# Side-chain replacements in a nanobody against a bacterial DUF1858 protein

Our target was a bacterial DUF1858 domain-containing protein: MQEPGETQPETSGTNKVNITKEMTTGEVTEKYPATREVFSKHFGKSCFDCPAFGTEDVNLACMMHNTDVEMFVSELIEAAQKELDSKAS

Our starting binder was a nanobody: QVQLQESGGGLVQPGGSLRLSCAASGSTISGNYVGWYRQAPGKQREPVAISFASGPPNYAEPVKGRFTISRDNAQNKVYLQMNSLKPEDTAVYYCWLLDFRRREMSWGQGTQVTVSS

The predicted pose of the binder on its target:
């Protein structure tokens, strides 16, 4: 994952969201449960019942659902970051 | 062990055509998803085409109408017919297989396609 424009202060590496389009849908949703809302929004709630869910990477999932991957990853990161920020306060 | 072997890459002039092949072993393509990715120098990998287990294939926007994915379940092979090639199609092309029984995604080693005048 390339993060040239990371805006979060470098005070703690352990709270940094790490989501890339090469991660599987399973890895993303397990690490960052709030991202499930993003999957439901774009792919529909039935996507979690698909036998392939969890094993395909985000790239392929977006192509399967005709969804822009750059936009989708941005939304995944936003949802994950929002959840982390709400717990830190 | 799933293995994928691509072939058919090469050097071609703009407007030309190439047909890529991918031979699969250790799993069957029947009942699984198969497709193609590509990666140009200095760029991230991007999907090109998907052949679903049933129903029509899907394509990335830059290749729609020019590329055609197909499969031969009897020979356990996947193909990518690439027509009207452009310099921006220059990349290493990878075959992939999503094996539902093993719950794994497998990749080939890639074949180079170079479109240059």

Let's begin with the site. The target offered a loop carrying Pro51, Ala52, Thr55, Glu56 and Asp57, then a helix with a nonpolar patch of Leu60, Met63 and Met64. The nanobody met the helix largely through CDR2 and the loop largely through CDR3, with help from its framework.

Structures and outcomes alike were computed rather than measured, so each change in binding reflected a model's assessment of the predicted interface. Numbering is sequential along each chain, not by an antibody scheme, and residues are the binder's unless I assign them to the target. Each variant was built on the current lead, the best design up to that point.

## p.Phe100Leu/p.Arg101Gly

We started in CDR3, where Phe100 rested on target Pro51 and Ala52, while Arg101 had no steady partner. With p.Phe100Leu/p.Arg101Gly, predicted binding came out stronger than for the starting design, and both replacements were kept.

Leu100 covered the same two residues, and Gly101 made no consistent contact. An aromatic ring seemed unnecessary here, but the contacts did not explain the gain.

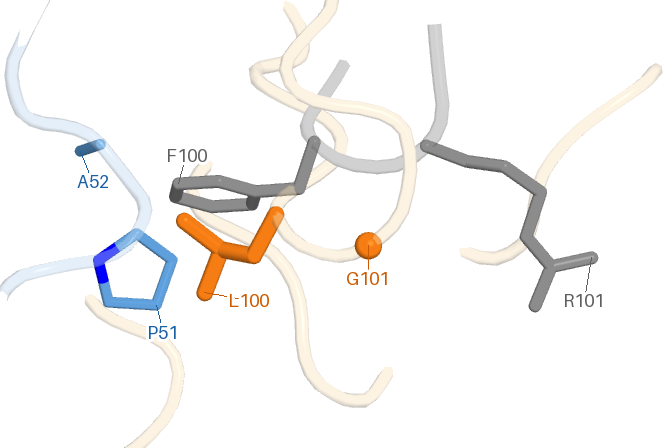
Here is p.Phe100Leu/p.Arg101Gly beside target Pro51 and Ala52, with old side chains gray, new ones orange and target residues blue. These views use one predicted model apiece and draw its polar contacts as dashes; the text goes by what most predictions agree on, which may be fewer bonds.

## p.Asn58Val

In CDR2, Asn58 formed hydrogen bonds to target Asn66 and the backbone of target Met63. After p.Asn58Val, the modelled interface was plausibly more stable, and this became the current lead.

Valine lay against target Met63, and Ile50 picked up contact with target Leu60. A compact nonpolar group probably suited this methionine-rich surface better than an amide, whose hydrogen bonds must compete with water.

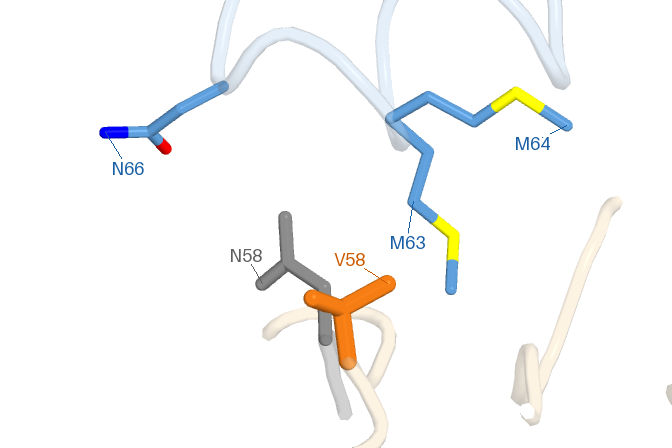
The replacement p.Asn58Val is shown with target Met63, Met64 and Asn66.

## p.Tyr33Glu

Tyr33, in CDR1, touched both target Ala52 in the loop and target Met64 in the helix. Following p.Tyr33Glu, predicted binding was reduced, so tyrosine stayed.

The glutamate gave up that packing and sat near the like charge of target Glu56. Either could have been a cost in this particular sequence, though the contacts alone could not establish it.

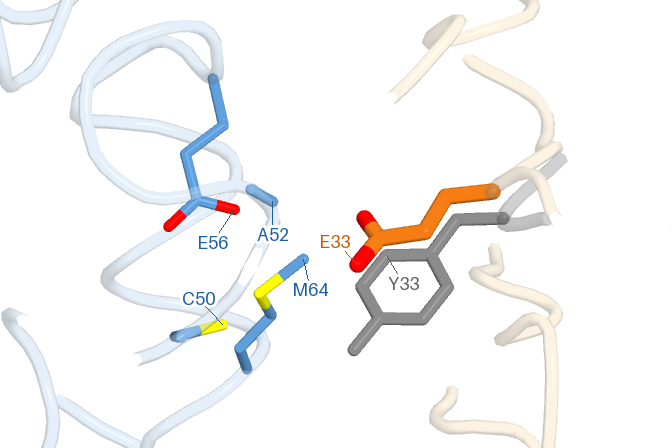
Here p.Tyr33Glu appears among target Cys50, Ala52, Glu56 and Met64.

## p.Tyr33His/p.Leu98Ile

This variant changed the same tyrosine along with Leu98, which lay in CDR3 against target Ala52, Thr55 and Glu56. With p.Tyr33His/p.Leu98Ile, computed binding came out far weaker than for the current lead.

His33 only grazed target Met64, and Ile98 retained just target Ala52. New framework contacts, including a salt bridge from Arg45 to target Asp57, apparently could not make up for the thinner packing.

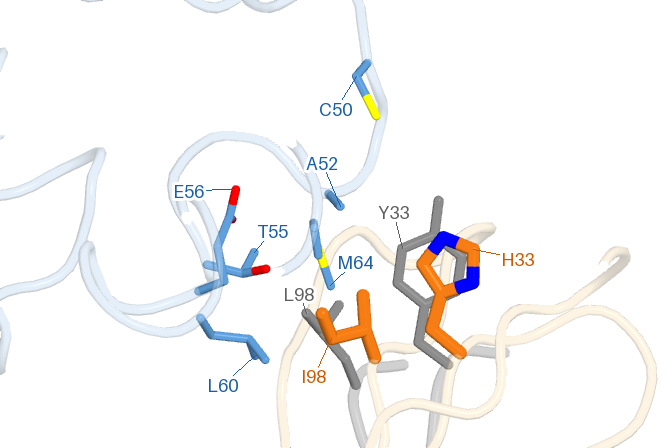
The pair p.Tyr33His/p.Leu98Ile is drawn near target Ala52, Thr55, Glu56 and Met64.

## p.Phe52Arg/p.Met105Asp

Phe52 in CDR2 leaned on target Met64, and Met105 in CDR3 on target Leu60. After p.Phe52Arg/p.Met105Asp, the predicted interface was plausibly more stable, and both were carried forward.

Arg52 still met target Met64, as arginine's hydrocarbon stem allows, while Asp105 lay against target Thr55. Gln44, Pro47 and Val58 gained contacts with target Glu22, Leu60 and Met64, respectively, whereas Tyr37, Ile50 and Leu98 lost theirs with target Leu60, Met63 and Glu56. The interface may have settled into a better fit, but neither replacement could be credited alone.

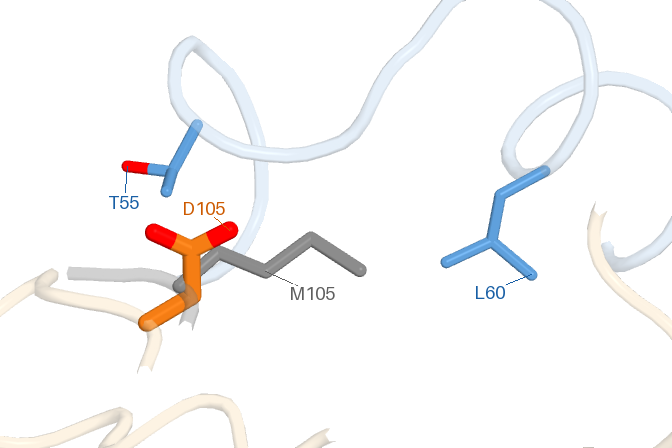
This view shows p.Met105Asp with target Thr55 and Leu60.

## p.Asp105Asn

Next, the aspartate resting on target Thr55 became its neutral amide. Following p.Asp105Asn, predicted binding was essentially unaltered, and the current lead kept aspartate.

Asn105 made a hydrogen bond to the backbone of target Thr55, while the backbone of Arg103 lost its bond to that residue. These and other exchanges perhaps cancelled out, and the negative charge seemed dispensable.

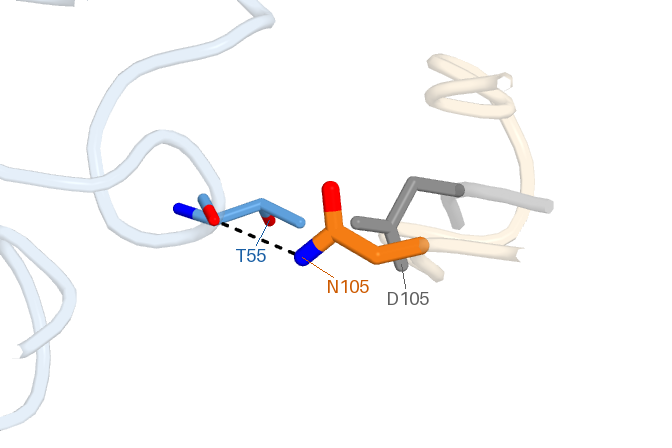
Here p.Asp105Asn is seen beside target Thr55.

## p.Arg52Lys/p.Val58Glu

Back in CDR2, Arg52 touched target Met64, and Val58 touched target Met63 and Met64. With p.Arg52Lys/p.Val58Glu, expected binding came out much weaker than for the current lead.

The binder could not be placed reliably, leaving no new contacts to interpret. A carboxylate against two methionines was a plausible problem, although the lysine may also have contributed.

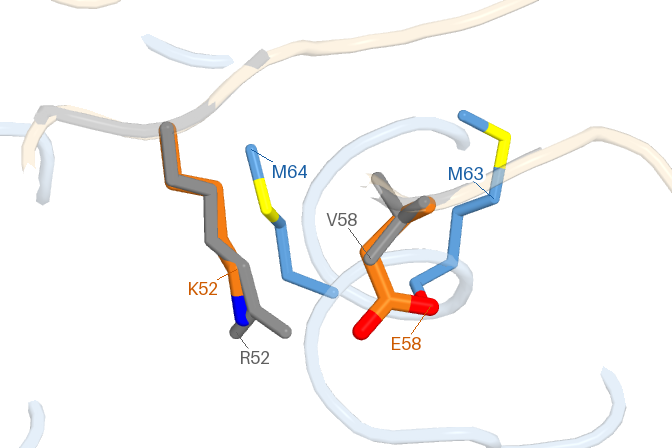
The variant p.Arg52Lys/p.Val58Glu is laid onto the earlier design's pose, by target Met63 and Met64.

## p.Tyr33Asp/p.Tyr59Trp

Tyr33 spanned target Ala52 and Met64, while Tyr59 in CDR2 merely brushed target Met63. After p.Tyr33Asp/p.Tyr59Trp, the modelled interface was plausibly as stable as before, and neither replacement was adopted.

Asp33 hardly reached target Met64, and Trp59 stayed at the fringe of target Met63. This suggested that the ring at position 33 was not essential, unless tryptophan compensated in some unseen way.

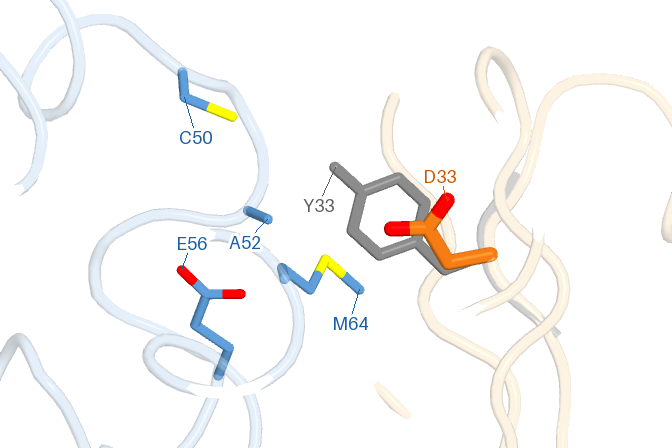
This close-up shows p.Tyr33Asp with target Ala52, Glu56 and Met64.

## p.Leu98Ile

Leu98, now resting on target Ala52 and Thr55, was exchanged for its isomer with nothing else changed. Following p.Leu98Ile, predicted binding was sharply reduced.

Ile98 held on to target Thr55 but not Ala52, and Ile50 lost target Met64. Notice that isoleucine is similarly hydrophobic but branches closer to the backbone, so shape was the likely issue. It may also have hurt the earlier pairing with histidine.

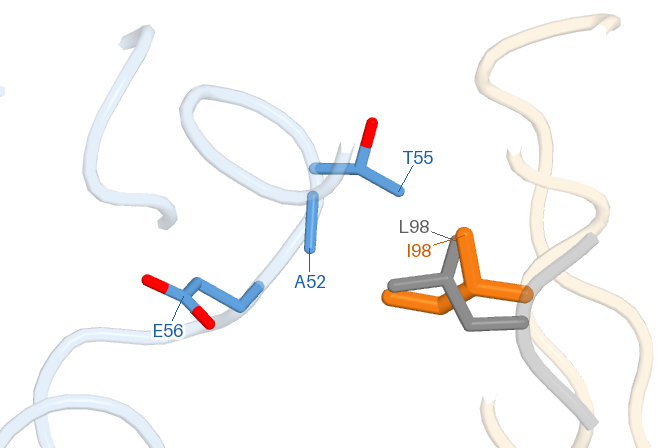
Here p.Leu98Ile faces target Ala52, Thr55 and Glu56.

## p.Tyr33Asn/p.Val58Asn

Asparagine then replaced both Tyr33, which contacted target Ala52 and Met64, and Val58, which contacted target Met63 and Met64. With this pair, computed binding came out far weaker than for the current lead.

No trustworthy arrangement of the complex emerged. Undoing the earlier gain at position 58 probably contributed, but the share due to Asn33 was unknown.

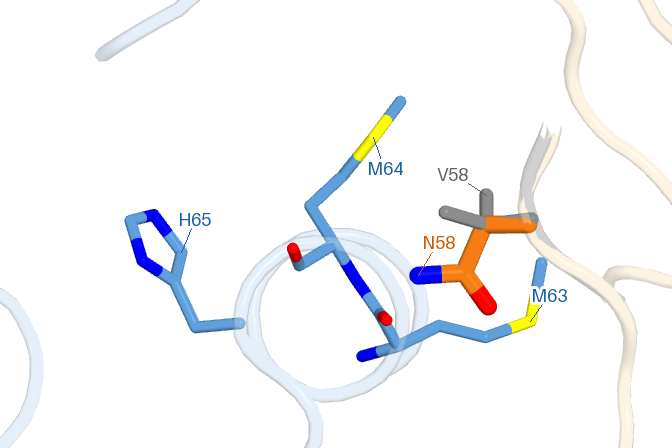
The replacement p.Val58Asn is overlaid on the earlier design's pose, near target Met63, Met64 and His65.

## p.Leu98Pro

Here proline took the place of the leucine lying on target Ala52 and Thr55. After p.Leu98Pro, the predicted interface was plausibly far less stable.

The binder's position became uncertain. Proline restricts the backbone and lacks an amide hydrogen, so it may have distorted CDR3 as well as removing leucine's packing.

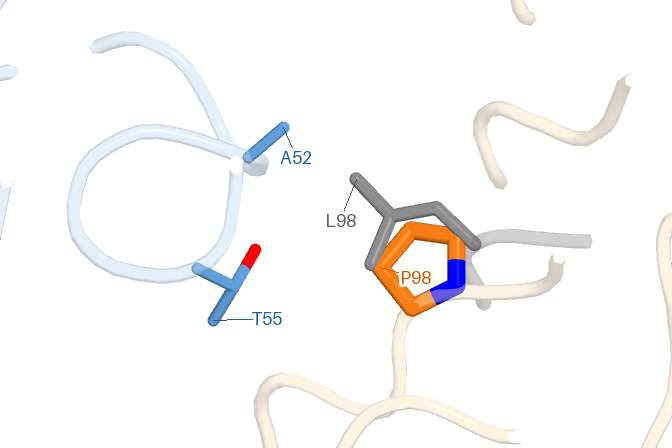
This view shows p.Leu98Pro with target Ala52 and Thr55.

## p.Leu98Arg/p.Arg103Ala

Both positions lay in CDR3. Leu98 touched target Ala52 and Thr55, while Arg103 hydrogen-bonded to the backbone of target Phe53 and, through its own backbone, to target Thr55. Following p.Leu98Arg/p.Arg103Ala, modelled binding was greatly reduced.

Arg98 formed a salt bridge with target Glu56 and hydrogen bonds with target Thr55. However, Ala103 scarcely reached the target, Tyr33 lost target Ala52, and Leu100 left target Pro51 and Ala52. Attractive polar contacts apparently did not repay the loosened fit along the loop.

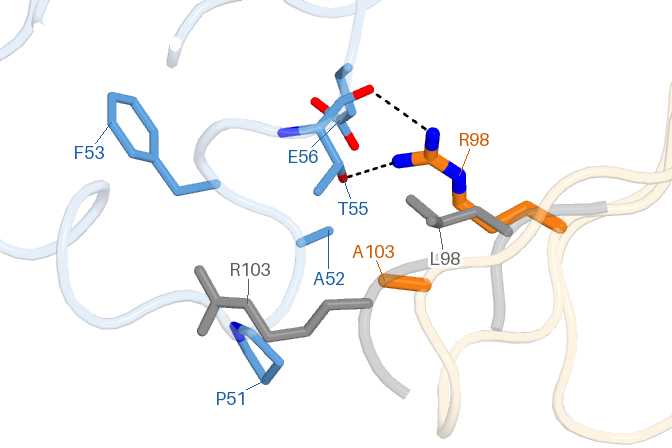
The pair p.Leu98Arg/p.Arg103Ala appears with target Pro51, Ala52, Phe53, Thr55 and Glu56.

## p.Val58Leu/p.Asp105Tyr

Val58 sat on target Met63 and Met64, and Asp105 on target Thr55. With p.Val58Leu/p.Asp105Tyr, predicted binding came out weaker than for the current lead.

The nanobody docked differently, putting Leu58 on target Glu56 and Asp57, and Tyr105 on target Met64. One or both larger side chains may have fitted the original arrangement poorly.

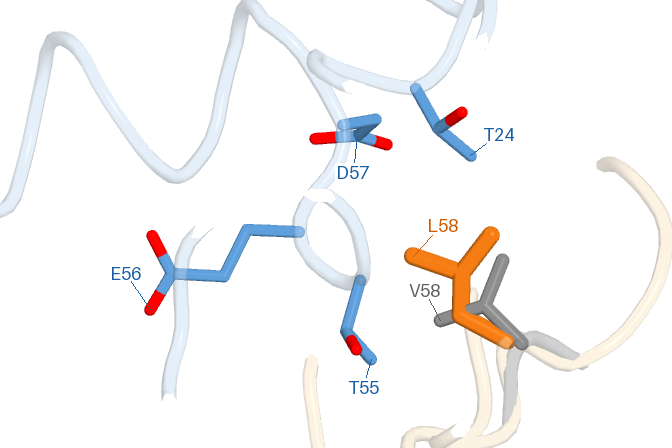
Here is p.Val58Leu near target Thr55, Glu56 and Asp57, with the old binder laid onto the new pose.

## p.Ile50Thr/p.Leu98Phe

Ile50 in CDR2 covered target Leu60 and Met64, while Leu98 covered target Ala52 and Thr55. After p.Ile50Thr/p.Leu98Phe, the computed interface was plausibly much less stable.

Again the binder shifted. Thr50 had no lasting contact, and Phe98 lay on target Leu60, Met63 and Met64. Lost nonpolar surface at position 50, added bulk at 98, or both could have driven the move.

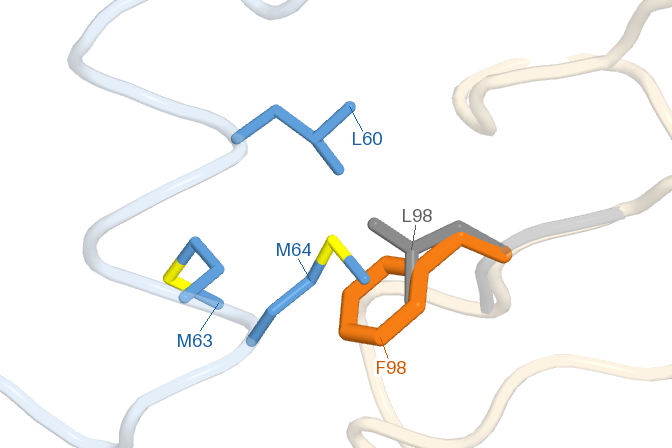
With the old binder laid onto the new pose, p.Leu98Phe is shown by target Leu60, Met63 and Met64.

## p.Leu98Ser

A small polar residue now replaced the leucine against target Ala52 and Thr55. Following p.Leu98Ser, expected binding was severely reduced.

Ser98 only skimmed target Thr55, and both Arg103 and Asp105 lost their hold on that threonine. Leucine therefore seemed to support its neighbors' contacts as well as its own.

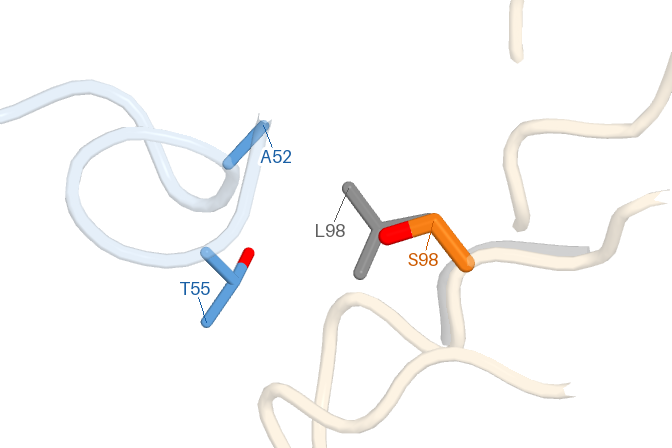
The replacement p.Leu98Ser is drawn beside target Ala52 and Thr55.

## p.Tyr33Arg/p.Asp105His

Tyr33 still met target Ala52 and Met64, and Asp105 met target Thr55. With p.Tyr33Arg/p.Asp105His, predicted binding came out about equal to that of the current lead, which was retained.

Arg33 touched target Met64 and formed a salt bridge with target Glu56, while His105 stayed on target Thr55. The charge pairing brought no evident net benefit, perhaps because charged groups pay to shed water.

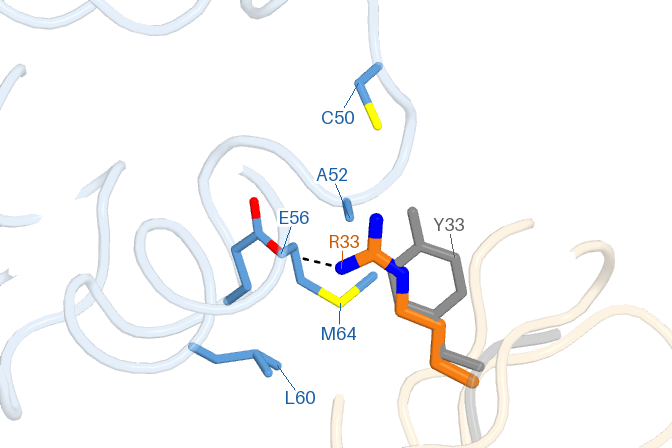
Here p.Tyr33Arg sits among target Ala52, Glu56, Leu60 and Met64.

## p.Tyr33Glu/p.Glu104Ala

Glutamate again replaced the tyrosine on target Ala52 and Met64, this time together with alanine at Glu104, a CDR3 residue without a steady target partner. After p.Tyr33Glu/p.Glu104Ala, the modelled interface was plausibly more stable, and this became the current lead.

The contacts did not explain it: Glu33 again lay near the negative target Glu56, and Ala104 made no regular contact. Removing Glu104 may have offset the added charge. But Arg52 and Asp105 had also arrived since glutamate was tried alone, so the cause remained open.

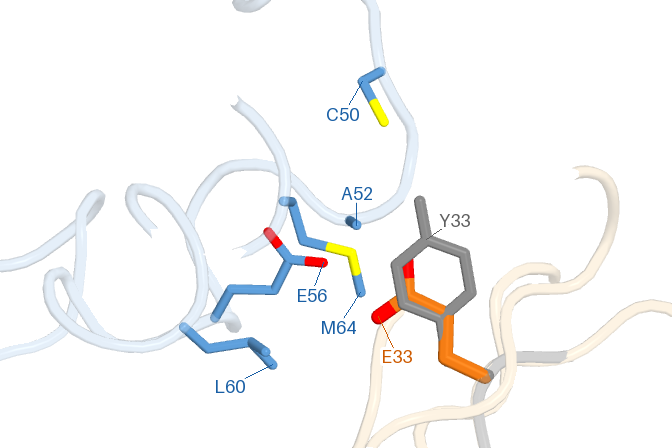
This close-up shows p.Tyr33Glu with target Ala52, Glu56, Leu60 and Met64.

## p.Val58Trp/p.Arg103Thr

Val58 lay against target Met63 and Met64, and the backbone of Arg103 hydrogen-bonded to target Thr55. Following p.Val58Trp/p.Arg103Thr, computed binding was greatly reduced.

The prediction gave no dependable placement. Tryptophan may have crowded the helix, or threonine may have altered the path of CDR3.

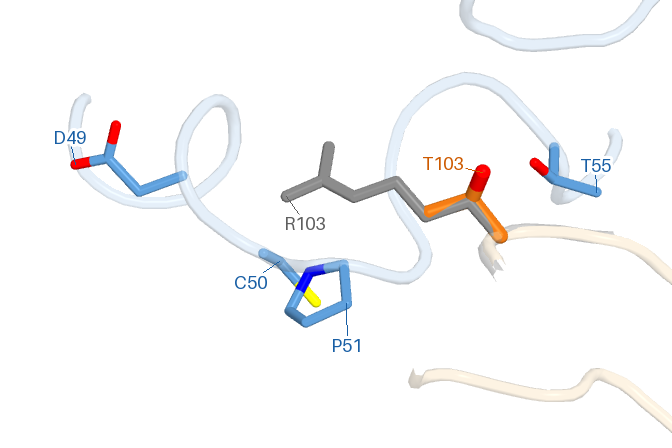
The replacement p.Arg103Thr is overlaid on the earlier design's pose, near target Asp49, Cys50, Pro51 and Thr55.

## p.Val58Leu/p.Leu100Phe

Val58, on the same target methionines, grew by a carbon, and Leu100, on target Pro51 and Ala52, returned to phenylalanine. With p.Val58Leu/p.Leu100Phe, predicted binding came out far weaker than for the current lead.

Both positions kept their partners, although Ile50 lost target Met64. Extra bulk may have disturbed the fit, but the contacts explained little of so large a drop.

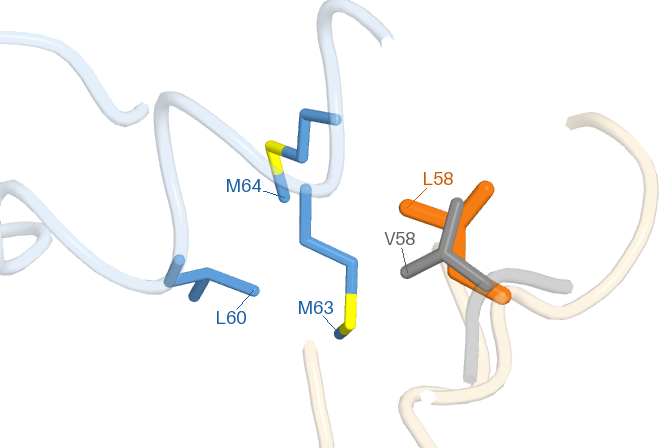
Here p.Val58Leu is shown against target Leu60, Met63 and Met64.

## The resulting design

The best design overall was the lead established by p.Tyr33Glu/p.Glu104Ala: QVQLQESGGGLVQPGGSLRLSCAASGSTISGNEVGWYRQAPGKQREPVAISRASGPPVYAEPVKGRFTISRDNAQNKVYLQMNSLKPEDTAVYYCWLLDLGRRADSWGQGTQVTVSS

Relative to the start, it carried p.Tyr33Glu/p.Phe52Arg/p.Asn58Val/p.Phe100Leu/p.Arg101Gly/p.Glu104Ala/p.Met105Asp. Its predicted binding was far stronger, and its interface was modelled with confidence.

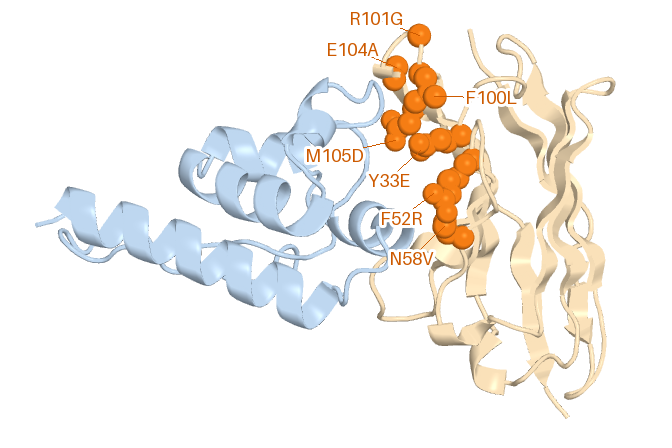
The whole final complex is shown with the target pale blue, the binder pale orange and side chains that differ from the start as orange spheres.

## What this target wants from a binder

So what should you take away? The predictions favored closely fitted nonpolar side chains on both parts of the site. On the target loop, that meant Leu98 against target Ala52 and Thr55, and, less certainly, Leu100 against target Pro51 and Ala52. On the target helix, it meant a compact Val58, with Pro47, Ile50, Arg52 and Trp96 helping to cover target Leu60, Met63 and Met64. Hydrogen bonds from Tyr37 to target Asp57 and from the Arg103 backbone to target Thr55 accompanied that packing.

Positions 33 and 105 accepted polar or charged residues, although results at 33 depended on the surrounding sequence, and salt bridges to target Glu56 came with no predicted gain.

The predictions argued against enlarging position 58 or making it polar, with the caution that larger residues were tried there only in pairs. Above all, they favored leaving Leu98 alone: every variant that replaced it, even with isoleucine, fared far worse.